# Designing a minibinder for a Terriglobales ASCH domain

This site on an ASCH domain-containing protein from Terriglobales posed a problem of mixed chemistry. Nonpolar and aromatic side chains lay among arginines, lysines and amides, so a binder had to cover greasy surface without leaving buried polar groups unpaired.

Target sequence: MGLYNFQKRFVPDILAGRKRHTIRAERAHPDVPGNTLHLYTGLRQKGAKLLMRVCCTKVENIRISLNGVITVDDIALSNDECEQLARRDGFLGRRSFMAFWKGRLPFEGHIIHWKFEGKQ

Starting 72-residue binder: QQEEDEFIDRLVRIILEFLEEDEERPGDPGADGGLSDEEIERRLRELFSQGRPRSEDEAIEVLDRYAERLSQ

Folding the sequences together gives this model.
């Protein structure tokens, strides 16, 4: 079941196609490339909204250590790669990204990517 | 029936787990607009009891209709 709920702050970036992945803990039945993902906002509130349905294109493993080292598929990211990951994930940069993760580290999970189906 | 009720129970638990792990934790400072887990569970059970999904794909379709109705 490819259901993903997002904070409202990410909605503009998702709808614009600027945010095309999300970082989540492993699920019992993880999504794989080809699966349909249902992107929602507000499921814990009265204003629940389906944003879009998208196709999963890639799933990567991610680890974030207590010291803030980010490892994707067993390869540690450079400082520039961390900044790029943070921005693609909908944050201003690494600093705001790591602030979001404060209190949630160490983290192990997946980066789930999707294809943005813009207008043809 | 008991099998349908057990399936609905499983769907509700799965969705609640997704909400627990997602980026949509109750988060706005001073905001009390978030629904409790009990309220969300009650709404999902009502929705699925009326929609009567027979698969996870059907359950998502039922949820998609519910979300549109609430976003008015």
């Amino acid at each position: 079941m490819g259901l993903y709920n997002f904070q409202k702050r990410f909605v503009p970036d998702i709808l614009a196609g600027r945010k095309r992945h999300t970082i989540r803990a492993e699920r019992a039945h993880p999504d794989v490339p080809g699966n349909t993902l249902h992107l929602y906002t507000g499921l814990r509130q009265k204003g629940a909204k389906l944003l879009m349905r998208v196709c999963c294109t890639k799933v990567e493993n991610i680890r974030i250590s207590l010291n803030g080292v980010i490892t994707v598929d067993d390869i540690a990211l450079s400082n520039d790669e961390c900044e790029q990951l943070a921005r693609r994930d909908g944050f201003l940069g690494r600093r705001s990204f790591m602030a979001f993760w404060k209190g949630r580290l160490p983290f192990e999970g997946h980066i789930i990517h999707w294809k943005f189906e813009g207008k043809q | 029936q008991q099998e349908e009720d057990e399936f609905i129970d499983r769907l509700v638990r799965i969705i609640l787990e997704f909400l627990e792990e997602d980026e949509e934790r109750p988060g706005d400072p001073g905001a009390d607009g978030g629904l409790s887990d009990e309220e969300i569970e009650r709404r999902l059970r009502e929705l699925f009891s009326q929609g009567r999904p027979r698969s996870e794909d059907e359950a998502i379709e039922v949820l998609d209709r519910y979300a549109e109705r609430l976003s008015q």

All structures and binding effects here were predicted computationally, and none is an experimental finding.

## Mutant 1

Carrying F to L at position 18, E to L at 23, R to E at 25 and D to E at 64, the binder was predicted to perform about like the starting design, which remained the current lead. The pose shifted, and binder L23 met target W101 and F107. Binder E64 kept the salt bridge to target R53 but lost the hydrogen bonds to H38 and Y40. Gains and losses may have cancelled.

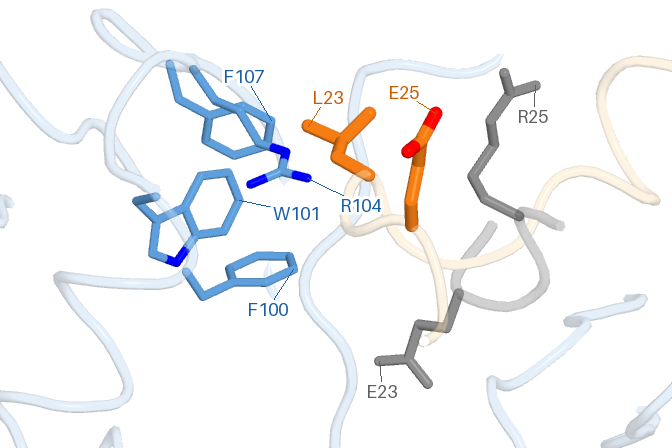
E to L at position 23 and R to E at 25 near target F100, W101 and F107, overlaid on the new pose, with old side chains gray, new ones orange and target residues blue. Throughout, dashed lines are the polar contacts of just the one model drawn; the discussion ignores those that don't recur across predictions.

## Mutant 2

This mutant combined D to L at position 22, E to T at 24, R to D at 43 and A to E at 67. Against the current lead, its predicted binding was far weaker. No reliable complex emerged, although leucine could not have kept binder D22's side-chain hydrogen bond to target N5.

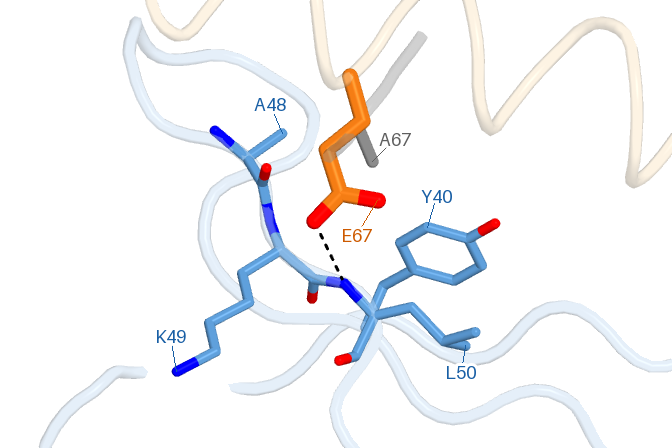
A to E at position 67, with target Y40, K49 and L50.

## Mutant 3

With D to N at position 22, R to K at 43, I to K at 60 and S to G at 71, modelled association was strongly disfavored relative to the current lead. The binder's placement was uncertain. One possible cost was putting a charge where binder I60 had rested against target M1 and H38.

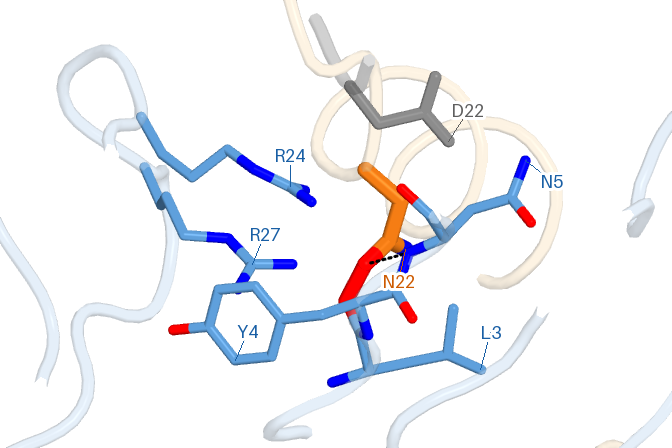
D to N at position 22, with target N5, R24 and R27.

## Mutant 4

Carrying I to T at position 15, E to G at 20, E to S at 21 and L to I at 70, the binder was expected to be weaker than the current lead. Its geometry was unresolved. Serine could not replace binder E21's salt bridge to target R27, and glycine may have loosened the first helix.

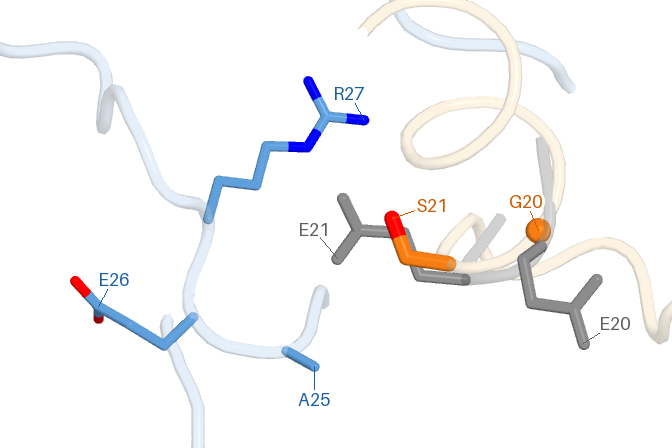
E to S at position 21 and E to G at 20, with target A25, E26 and R27.

## Mutant 5

The edits were F to I at position 18, E to R at 56, L to G at 63 and D to S at 64. Versus the current lead, computed binding was weaker. Binder L63 and D64 had both engaged target Y40, so shortening them may have hurt, but no dependable structure was obtained and no edit could be singled out.

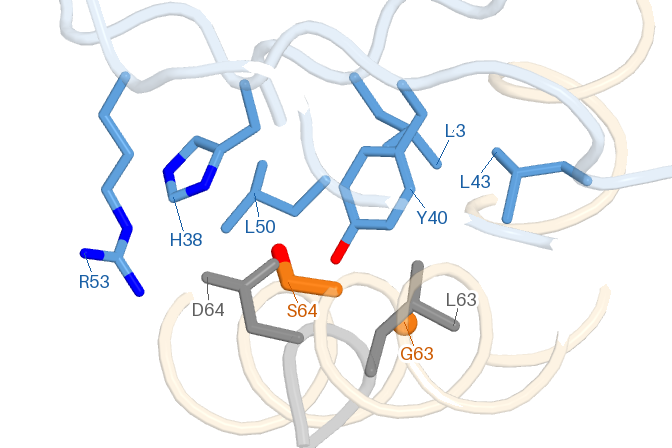
D to S at position 64 and L to G at 63, laid onto the earlier pose beside target L3, H38, Y40 and R53.

## Mutant 6

For the binder with D to F at position 22, E to H at 24, G to L at 33 and R to Q at 43, predicted association was much less favorable than the current lead's. It found no clear docking position. Rings may have fitted poorly where binder D22 and E24 had met the polar target residue N5.

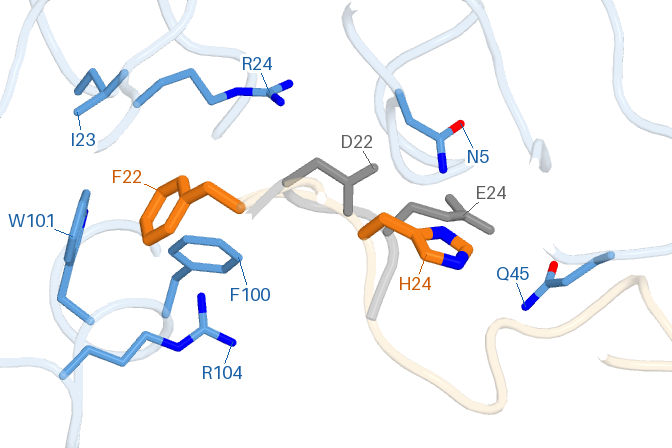
E to H at position 24 and D to F at 22, with target N5, R24 and F100.

## Mutant 7

Carrying L to Y at position 11, E to N at 23, D to P at 37 and A to R at 67, the binder was predicted to be far weaker than the current lead. New contacts could not be assigned. Proline removed the charge that had paired with target R44, and arginine may have crowded target Y40.

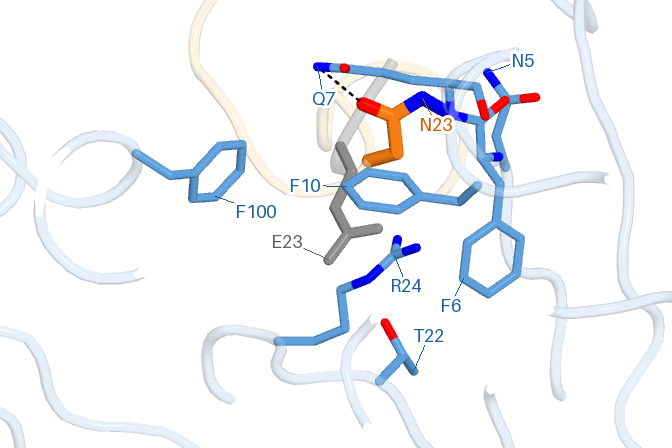
E to N at position 23, with target Q7, F10 and F100.

## Mutant 8

With F to I at position 18 alone, the mutant was modelled to bind far tighter than the current lead, and replaced it. In the first helix, isoleucine touched target M1, L3 and R27, just as phenylalanine had. Elsewhere, binder D22 gained a salt bridge to target R24, binder E56 hydrogen-bonded to target H29, and binder E23 left target Q7, F10 and the similarly charged D89. The smaller side chain perhaps let the interface settle better. In mutant 5, the accompanying edits had apparently outweighed this benefit.

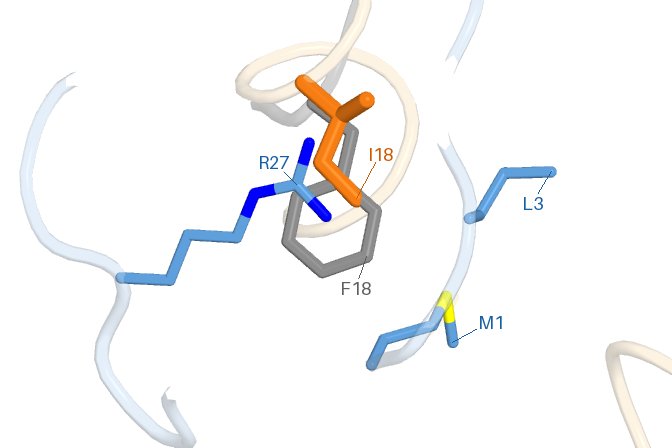
F to I at position 18, with target M1, L3 and R27.

## Mutant 9

For L to V at position 63, computed association was disfavored relative to the current lead. This third-helix residue still touched target L3 and Y40, but lost target L43 and a backbone hydrogen bond to Y40. Valine's shorter reach and lower helix propensity may have outweighed new contacts farther along the helix.

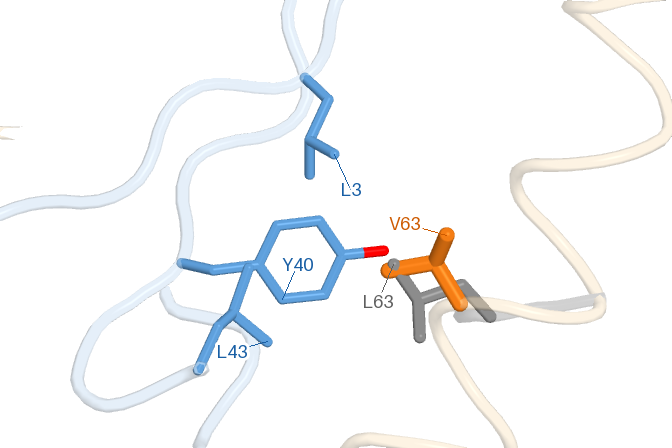
L to V at position 63, with target L3, Y40 and L43.

## Mutant 10

Carrying P to V at position 26, I to N at 40, E to I at 68 and L to K at 70, the binder was expected to be weaker than the current lead. Position 68 traded a salt bridge with target R53 for packing against L50, while binder N40 only grazed target R44, where isoleucine had packed. Either loss could have contributed.

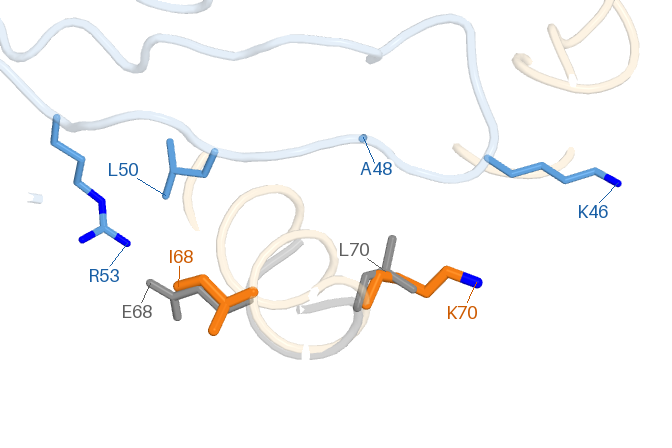
E to I at position 68 and L to K at 70, with target K46, L50 and R53.

## Mutant 11

The mutant with E to D at position 23 and the current lead were predicted to bind about equally, so the edit was dropped. The shorter loop residue left target R44 for Q7, F10 and F100, suggesting that this loop had comparably good alternative placements.

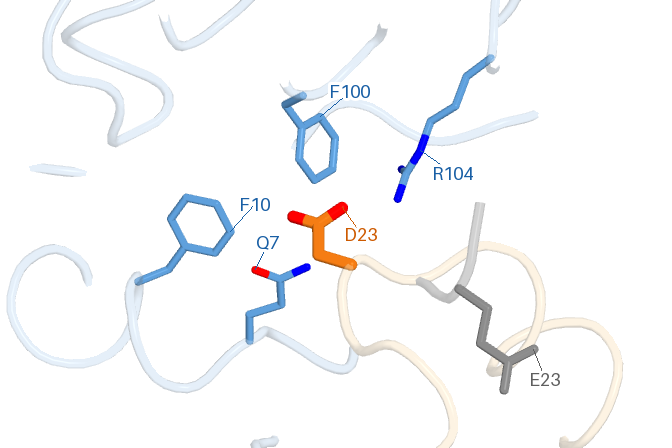
E to D at position 23, overlaid on the new pose beside target Q7, F10 and F100.

## Mutant 12

With D to Y at position 64, modelled association was heavily disfavored relative to the current lead. Tyrosine retained the backbone hydrogen bond to target Y40 and contact with L50, but lost the salt bridge to R53 and side-chain hydrogen bonds to H38 and Y40. The charge may have mattered most, since mutant 1 had kept that salt bridge without those hydrogen bonds and held level, albeit amid other edits.

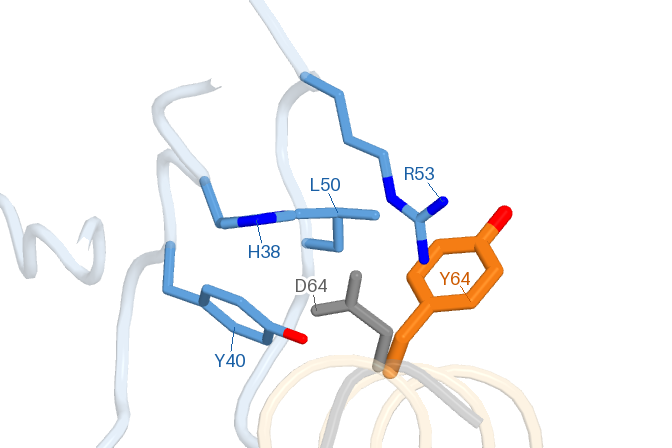
D to Y at position 64, with target H38, Y40 and R53.

## Mutant 13

Carrying L to Q at position 19, the binder was predicted to be much weaker than the current lead. Glutamine stayed against target L43 and R44 but lost N5, and binder E21 lost its salt bridge to target R27. Burying a polar amide at this first-helix position was probably costly.

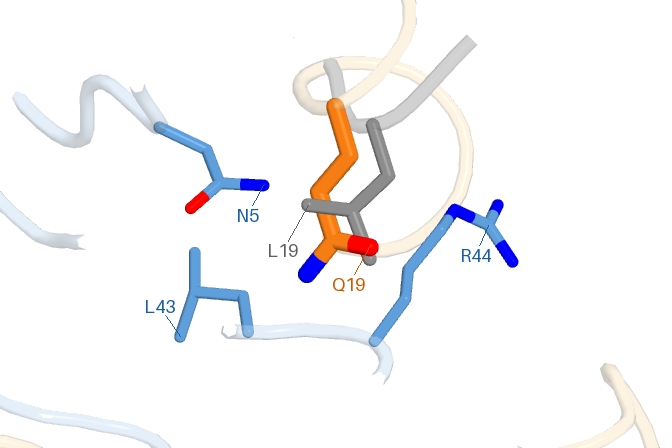
L to Q at position 19, with target N5, L43 and R44.

## Mutant 14

This mutant combined E to Q at position 20, R to I at 25, A to Y at 67 and L to P at 70. Its computed binding roughly matched that of the current lead, which stayed. Binder I25 gained packing against target F100 and R104, and binder Y67 reached target L43 and A48. Binder L63 lost its packing against target Y40, possibly offsetting those gains.

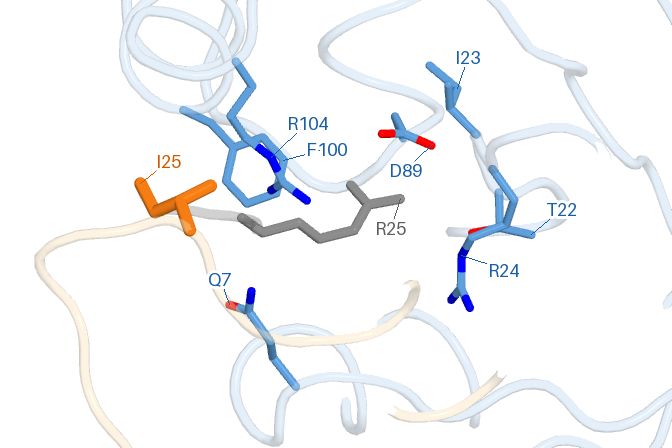
R to I at position 25, with target F100 and R104.

## Mutant 15

For I to L at position 18, L to E at 19, E to D at 21 and D to Y at 64, predicted association was far less favorable than the current lead's. No trustworthy arrangement emerged, but the result was consistent with mutants 12 and 13, which had separately put tyrosine at 64 and a polar residue at 19.

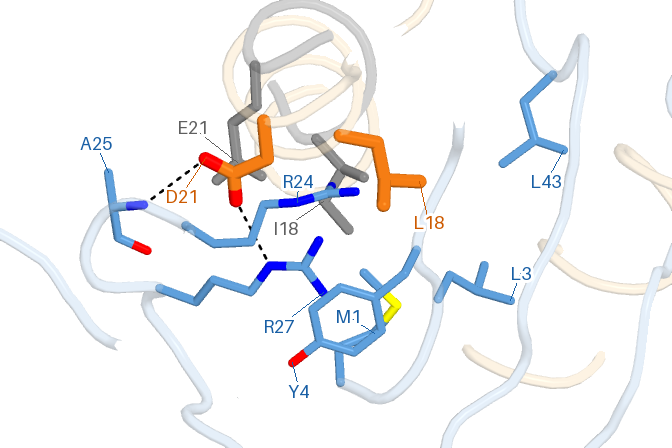
E to D at position 21 and I to L at 18, with target L3, R24 and R27.

## Mutant 16

Carrying E to P at position 24, L to M at 35, I to M at 60 and S to N at 71, the binder was predicted to be stronger than the current lead, and succeeded it. Where serine had made no lasting contact, binder N71 hydrogen-bonded to the backbone of target A48 and lay against K49. Binder M60 exchanged target G2 for L3, while binder P24 and M35 kept their predecessors' contacts. Positions 60 and 71 were plausible contributors, but neither was tested alone.

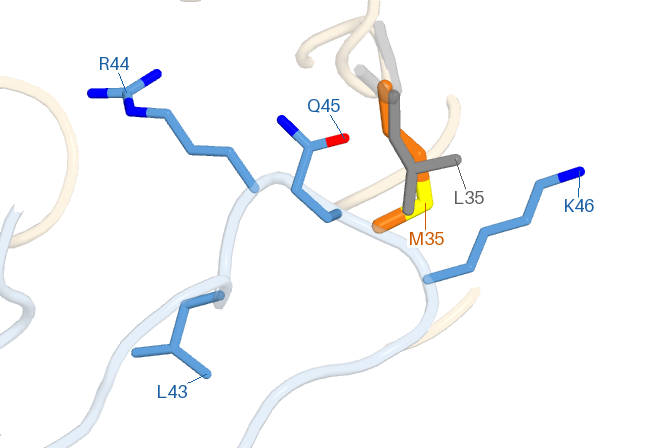
L to M at position 35, with target R44, Q45 and K46.

## What the predictions favored

Mutant 16 was the best design overall, with predicted binding far stronger than the starting design's. It carried the new residues I18, P24, M35, M60 and N71.

Final sequence: QQEEDEFIDRLVRIILEILEEDEPRPGDPGADGGMSDEEIERRLRELFSQGRPRSEDEAMEVLDRYAERLNQ

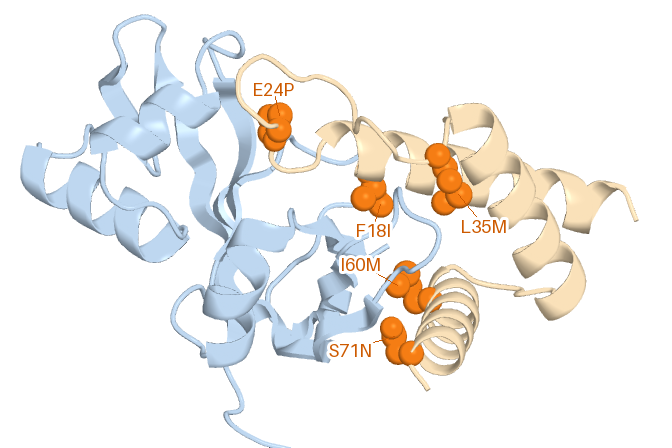
The final complex, with the target pale blue, the binder pale orange and side chains changed from the start as orange spheres.

The predictions favored a nonpolar face on the binder's first and third helices, where I14, I15, I18, L19, M60, L63 and A67 covered target M1, L3, Y40 and L43. Single edits supported isoleucine over phenylalanine at 18, leucine over glutamine at 19 and leucine over valine at 63.

Around that face, the preferred design matched acids to arginines. Binder E21 paired with target R27, binder D22 with target R24, and binder D64 and E68 with target R53, the evidence being clearest for position 64. Binder M35 and N71 added hydrogen bonds to the target backbone at R44 and A48, while binder loop positions 23 to 25 tolerated some variety.

The predictions argued against a polar residue at 19, a shortened side chain at 63 and tyrosine in place of the acid at 64. Every mutant that replaced binder D22 also fared far worse, though always alongside other edits.